# Shaping a Minibinder for a Rieske Domain

Our target is a Rieske domain-containing protein from Alphaproteobacteria, possibly one domain of a longer chain. The site we are looking at is a beta strand, with a partly hydrophobic surface on one side and a cluster of charged and polar residues on the other.

Here is the target: MTGTAFRALAKASQFSEGAMIAVAGGHGADVLLARVEGEWFAVSNLCSHLRAELHRGTLSGHRLACPLHGGAFDIRNGAPIAGPVCRPIETYPVRLRGDAVEVAVPEQAAQQPGFEW

And here is our starting minibinder, 70 residues long: DEYFYPEKVKVKLNDGSYPELNIYVRRLEGDRYEVEVYTPSGIVYKIVLRAPSGIEEIVRQAIDIVKALQ

Here is the predicted structure of the unmutated complex.
Amino acid sequence: MTGTAFRALAKASQFSEGAMIAVAGGHGADVLLARVEGEWFAVSNLCSHLRAELHRGTLSGHRLACPLHGGAFDIRNGAPIAGPVCRPIETYPVRLRGDAVEVAVPEQAAQQPGFEW
Amino acid sequence: DEYFYPEKVKVKLNDGSYPELNIYVRRLEGDRYEVEVYTPSGIVYKIVLRAPSGIEEIVRQAIDIVKALQ
């Protein structure tokens, strides 16, 4: 976490319980923010299998279901909890500073999807 | 799924800038709509809305996301 700065990615008052917002570019990773039971969680928006975008999936309690193949993760810690996935997704520190939802994202997570042209 | 025509909206931000946002709205299954907001700086916001009251609400929420981070 050395050298990683918290950045405001969302305004908490704009989102109700169960909301998800993905933020990409500018700060590194494609980050999914979710509000569950009054708390905010930040994880990679890319599923560990086939890199499906998780904001299109479903959030039920702390269970985040991938839209592509039925895999699911525990949003609190990124751990796989259902389906064919066996590797966790990254999680990021998140805090509220006033109304700002701030997330600390490591700089090396900013790289493109891995194809070269 | 059907794609909604892209909306281009100039938004005055608190820093005095007036960027043009590209807002893409796509209907998903049921009453879910995906909204992607592309900013000139390269930051992209992505949300899924459930049962929005109409296209005007969707665009307003997209603009509000960008404005809130000023």

The binder's fourth strand pairs with the target's strand, its V44 and K46 making backbone hydrogen bonds to target A24 and A22. Its third strand faces target E53, H55 and R56, while its helix rests near target L9 through F15. Every structure and binding effect we discuss is computed, and none is an experimental observation.

## Round 1: R32E/E34N/K46Q

Binder R32 hydrogen-bonds to the backbone of target R56. E34 hydrogen-bonds to target H55 and forms a salt bridge with R56, and K46 forms salt bridges with target D30 and E53.

Replacing them brings a large predicted loss. No reliable bound arrangement emerges, plausibly because so much charge pairing disappears at once.

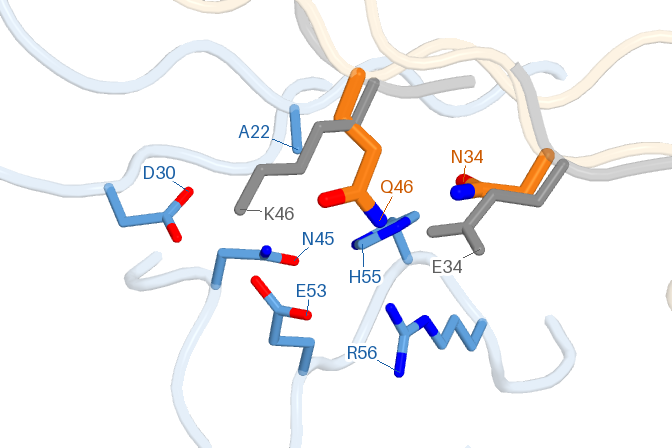
K46Q and E34N are overlaid on the earlier pose near target D30, E53, H55 and R56, with old side chains gray, new ones orange and target residues blue. Here and below, any dashes link polar atoms that lie close in one sampled model; the discussion ignores those that don't recur across predictions.

## Round 2: E34H/I47Y/L69F

Back on the starting design, we change E34 along with I47, which touches target I21, and L69, which touches target L9 and A10.

Predicted affinity is lower. The new Y47 and F69 keep those contacts, and F69 adds target A8. H34 still bonds to target H55 but gives up R56, a possible cause, and binder V48 slips off H55.

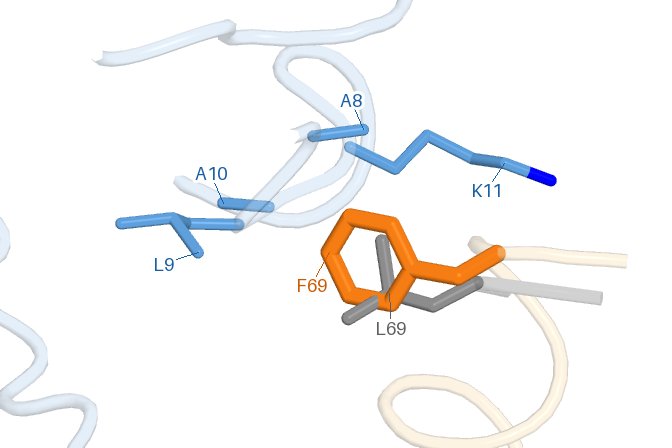
L69F is shown beside target A8, L9, A10 and K11.

## Round 3: R26Q/K46F/I47L

Binder R26 sits near the like charge of target R56, K46 pairs with the target's acids, and I47 meets target I21.

These mutations are predicted to weaken binding sharply, and the binder cannot be placed with confidence. Any relief from repulsion is probably outweighed by losing the lysine's salt bridges.

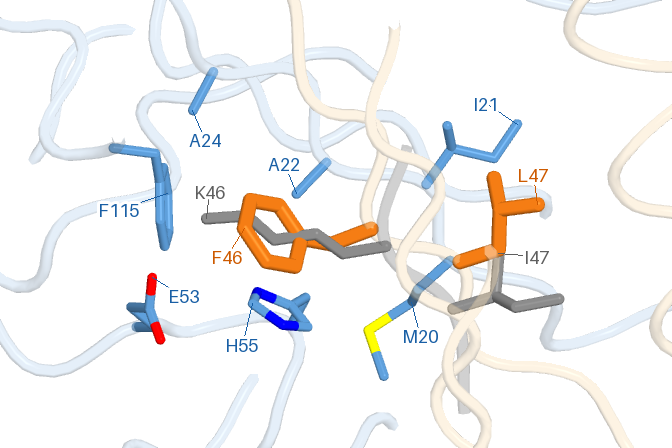
K46F and I47L appear with target I21, A22, E53 and H55.

## Round 4: E34Q/I65R/A68S

Along with E34, two binder helix residues change: I65, lying against target F15 and I21, and A68, against target K11 and Q14.

We get a large predicted loss, with no dependable pose. Neutralizing the acid and putting a charge on a hydrophobic surface are both reasonable suspects.

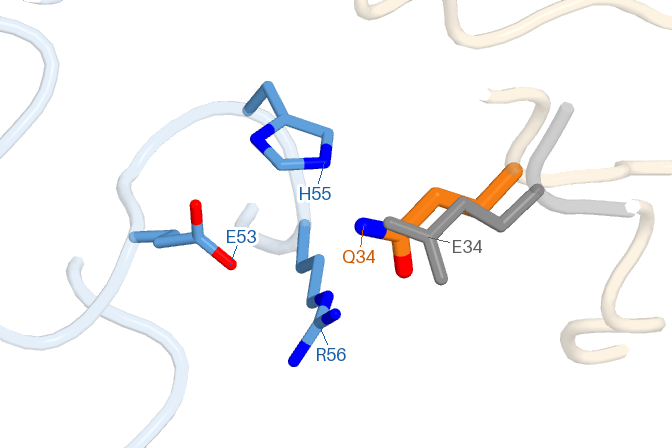
E34Q is overlaid on the earlier pose beside target E53, H55 and R56.

## Round 5: R26D/E34R/D64G

Now the binder's charges trade places around target R56, which is near R26 and paired with E34. Binder D64 only grazes target Q14.

The combination is predicted to diminish binding. Neither D26 nor G64 holds a contact, and R34 lies against target R56, so an attraction has likely become a repulsion.

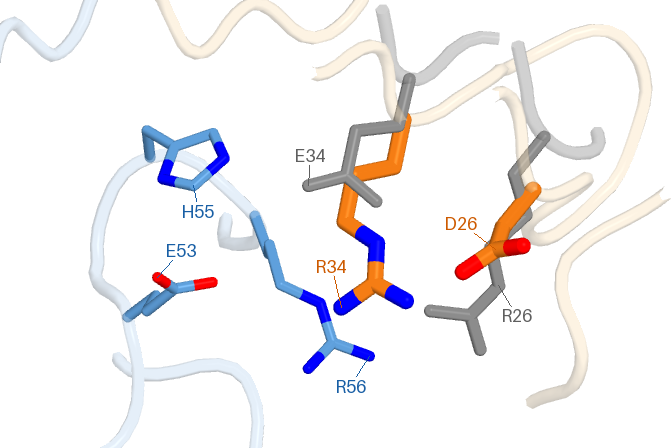
E34R and R26D are shown with target E53, H55 and R56.

## Round 6: E29G/E34D/A68G

Binder E29 has no lasting contact, E34 engages target H55 and R56, and A68 leans on target K11 and Q14.

This is a predicted gain, and the variant becomes the current lead. D34 keeps the H55 hydrogen bond and stays against R56, though near the like charge of target E53. G68 makes a backbone hydrogen bond to target K11, which binder L69 now touches too. Smaller side chains may allow a closer fit, but we cannot credit any one mutation.

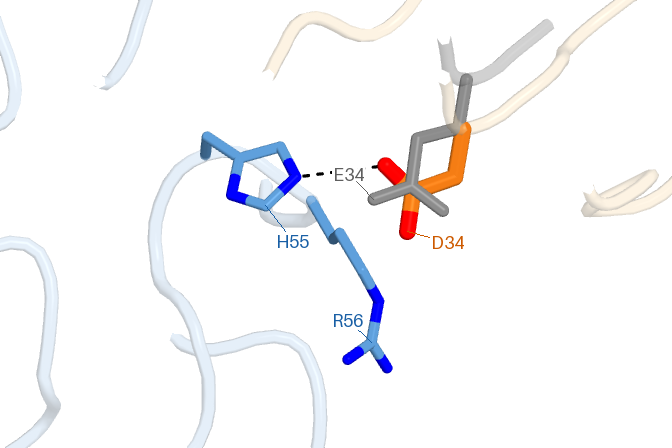
E34D appears beside target H55 and R56.

## Round 7: R32K/Y45F/I65P

In the current lead, R32 brushes target R56 and G57, Y45 rests on target V23, and I65 on target F15.

Predicted affinity is much lower, and the binder's placement becomes uncertain. Proline is a natural suspect, since it lacks the backbone hydrogen-bond donor that a helix needs.

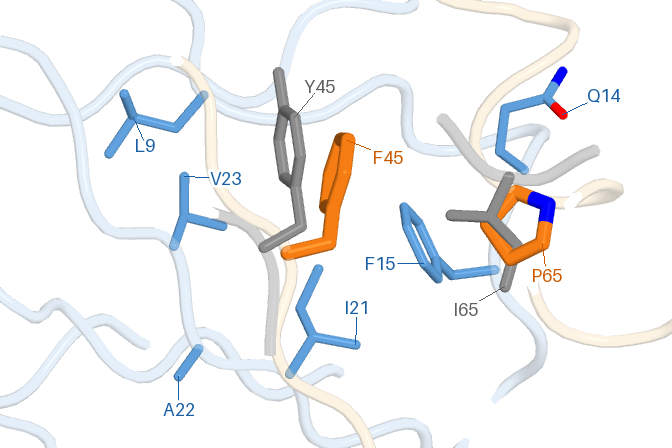
Y45F and I65P are shown near target F15, I21 and V23.

## Round 8: L28M/Y45F/I65L

Binder Y45 and I65, on target V23 and F15, change again, together with L28, which has no regular partner.

The result is a predicted loss. M28 reaches target R56 and L65 keeps F15, but F45 shifts to target I21. Binder V44 loses its backbone bond to target A24, and L69 leaves target K11. Frayed strand pairing may be the cost here.

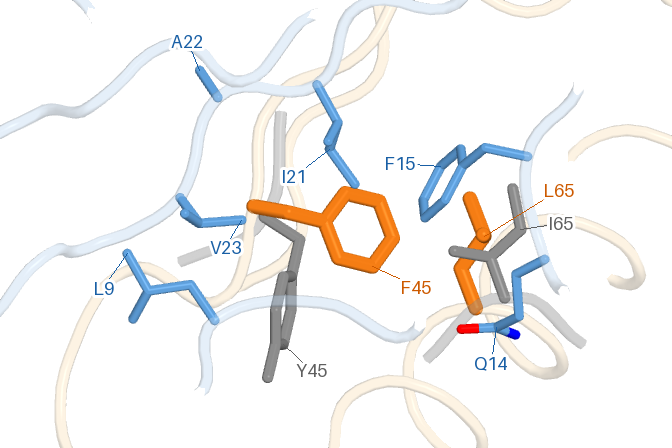
Y45F and I65L appear with target F15, I21 and V23.

## Round 9: L28K/K46M/L69I

Binder L28 is unengaged, K46 pairs with target D30 and E53, and L69 touches target A10 and K11.

This set is predicted to diminish binding greatly. K28 skims target R56, and I69 moves to target L9. M46 keeps the backbone bond and lies along the target strand, but its salt bridges are gone, and binder D34 and V48 let go of target H55. Extra packing seems a poor substitute for the lysine's charge.

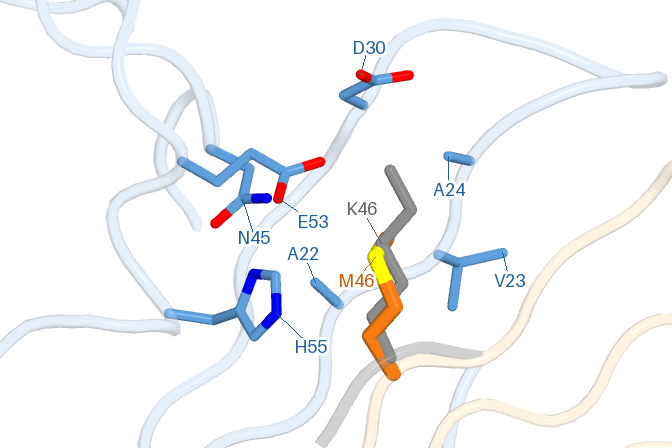
K46M is shown among target A22, V23, A24, D30, E53 and H55.

## Round 10: L28M/D34L/L69M

Binder L28 and L69 now change alongside D34, which hydrogen-bonds to target H55 and touches R56.

Predicted affinity is far lower. M28 and L34 both meet R56, and M69 spreads over target A10, F15 and I21. However, the H55 bond goes, as does binder G68's bond to target K11, suggesting that these polar links matter more than added hydrophobic contact.

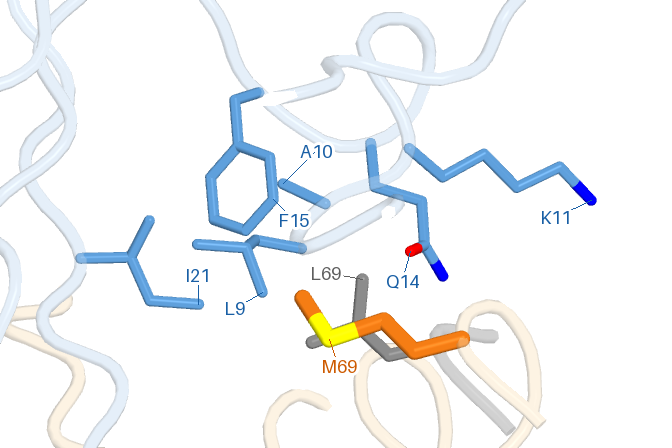
L69M appears near target A10, K11, F15 and I21.

## Round 11: K10R/P19I/I43T

Binder K10 and P19 make no sustained contact, and I43 lightly touches target V23, A24 and G25.

Together the mutations are predicted to boost binding, so we carry them forward. T43 still just brushes V23 and A24, and the other two remain unengaged. The contacts do not explain this gain.

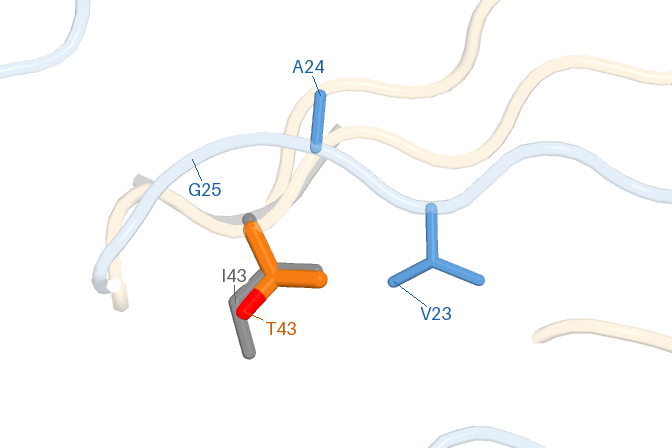
I43T is shown beside target V23, A24 and G25.

## Round 12: N14K/Y38R/I63V

These binder residues sit in a loop, the third strand and the helix, none in steady contact with the target.

Predicted affinity is essentially unchanged, and we keep the current lead. The replacements find no partners either, which may be why.

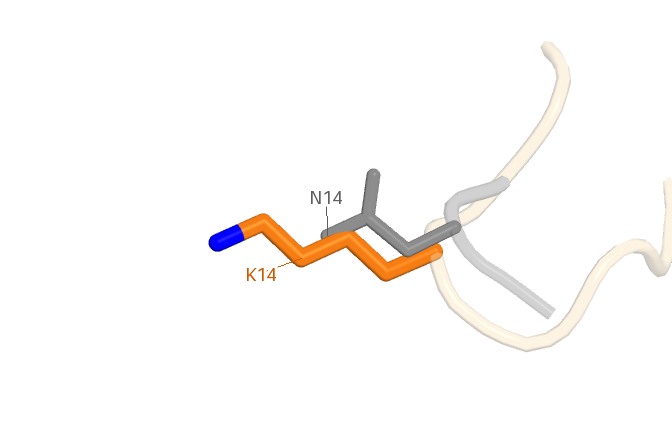
N14K is shown with no target residue close enough to draw.

## Round 13: D1H/R26E/G30E

Binder D1 and G30 are loop residues off the interface, while R26 faces the like charge of target R56.

Predicted binding stays about level, so the mutations are set aside. E26 forms a salt bridge with R56, and nearby binder L28, R32 and D34 gain contacts, but I47 leaves target I21 and V48 leaves R56. These shifts may cancel, or the loop changes may carry a cost.

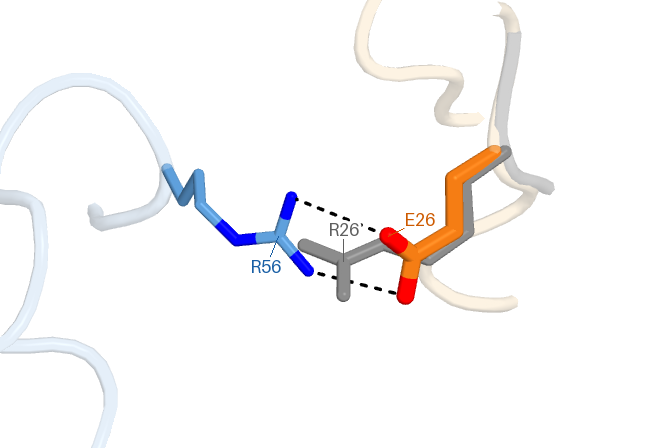
R26E appears next to target R56.

## Round 14: D1E/R32E/I65F

Binder D1 touches nothing consistently, R32 grazes target R56 and G57, and I65 sits on target F15.

This variant is predicted to weaken binding. F65 adds target Q14 and I21, while E1 and E32 have no stable contact. Losing the arginine or fitting in a bulky ring could be responsible, but the contacts do not settle it.

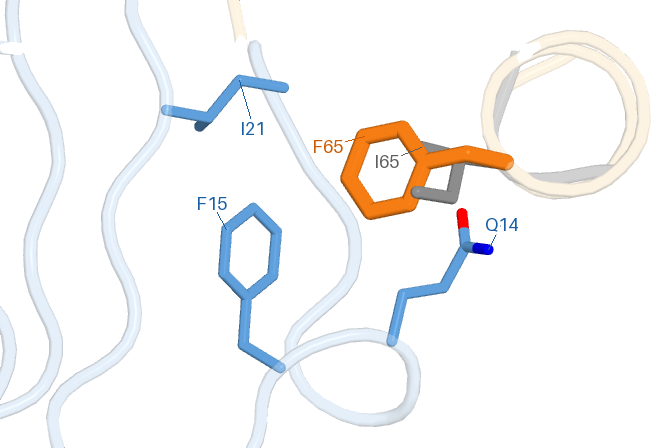
I65F is shown with target Q14, F15 and I21.

## Round 15: D1Y/V48A/L69M

Besides the unengaged D1, we change binder V48, against target H55 and R56, and L69, against target A10 and K11.

We see a predicted loss. Y1 stays free and M69 extends to target Q14 and F15, but A48 scarcely reaches H55. Alanine is probably too small to cover that histidine.

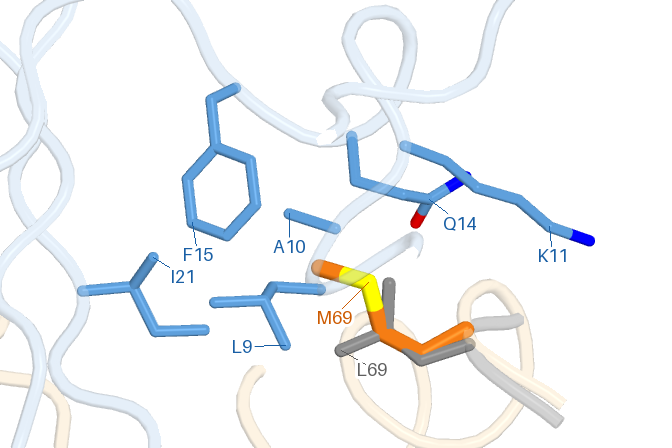
L69M appears among target A10, K11, Q14 and F15.

## Round 16: P6K/R26E/D64E

Binder P6, in the first strand, has no target partner. R26 is still near target R56, and D64 brushes target Q14.

The trio is predicted to strengthen binding and joins the current lead. E26 pairs with R56, K6 makes no contact, and E64 remains marginal. Binder D34 settles against target H55, while I47 leaves target I21 and V48 leaves R56. Turning repulsion into attraction plausibly helps, but round 13 had that bridge without a gain, so the accompanying mutations seem to matter.

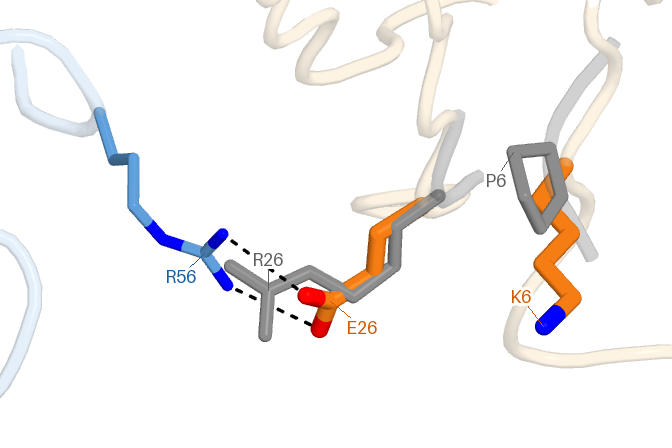
R26E and P6K are shown with target R56.

## Round 17: T43F/V44Y/V48W

All three sit on the binder's pairing strand. T43 skims target V23 and A24, V44 bonds to and rests on A24, and V48 covers target H55.

The predicted loss is large, with no trustworthy pose. Three aromatic side chains may be too bulky for the strands to meet.

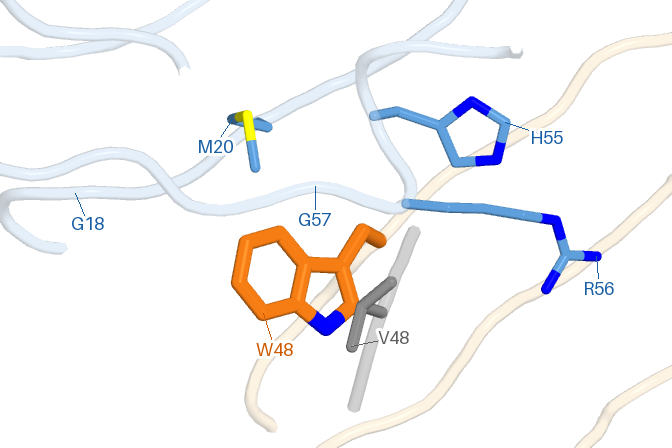
V48W appears near target M20, H55, R56 and G57.

## Round 18: N22A/I23V/I63V

Here we trim two residues in the binder's second strand and one in its helix, none with a lasting target contact.

There is no appreciable predicted change, and the current lead stands. The smaller residues also stay off the interface, and the fold apparently tolerates them.

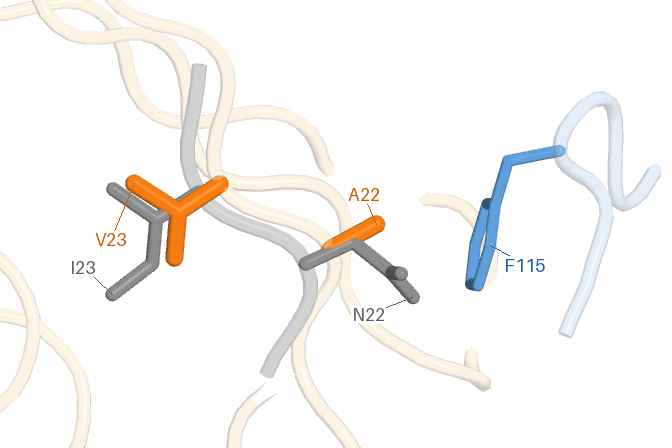
N22A and I23V are shown with target F115.

## Round 19: E26D/V44S/Y45W

Binder E26 pairs with target R56, V44 holds target A24, and Y45 lies across target I21 and V23.

Predicted affinity falls steeply. S44 keeps the backbone bond but not the packing, while W45 keeps its contacts and adds a hydrogen bond to the backbone of target L9. D26 loses the salt bridge, and binder D34 loses target H55. Aspartate also went unpaired at position 26 in round 5, so it may be too short.

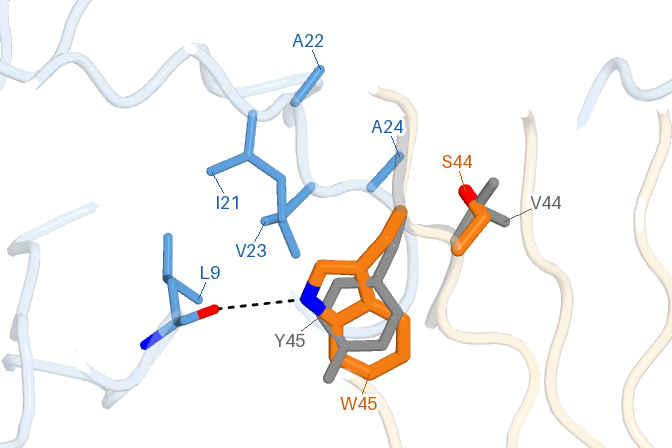
Y45W and V44S appear with target L9, I21, V23 and A24.

## What this target wants

The best design is the one from round 16, with predicted affinity far higher than at the start. It carries E29G/E34D/A68G, K10R/P19I/I43T and P6K/R26E/D64E, and its interface is modelled with confidence.

Here is its sequence: DEYFYKEKVRVKLNDGSYIELNIYVERLGGDRYDVEVYTPSGTVYKIVLRAPSGIEEIVRQAIEIVKGLQ

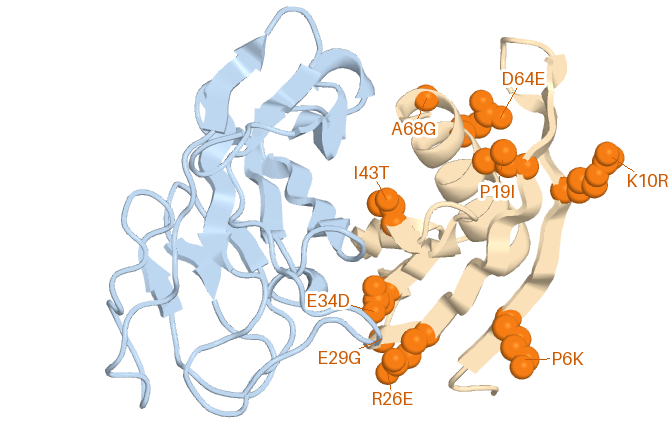
The whole final complex is shown with the target pale blue, the binder pale orange and side chains that differ from the start as orange spheres.

Because mutations always came in threes, our lessons about single positions are inferences. At the centre, the predictions favor a binder strand paired with target A22 and A24. It carries lysine at 46 for target D30 and E53, valines at 44 and 48 for target A24 and H55, and tyrosine at 45 over target I21 and V23.

Around target H55 and R56, they favor acids of suitable reach: aspartate at binder position 34 and glutamate at 26. Arginine at 32 adds hydrogen bonds to the neighbouring target backbone. On the other side, they favor isoleucines at binder positions 47 and 65 and leucine at 69 around target F15, with glycine at 68 bonding through its backbone to target K11.

The predictions argue against removing the charge at 34 or 46, crowding the pairing strand with aromatics, or putting proline or arginine at 65. Above all, they favor keeping the salt bridges and hydrogen bonds over trading them for more hydrophobic contact.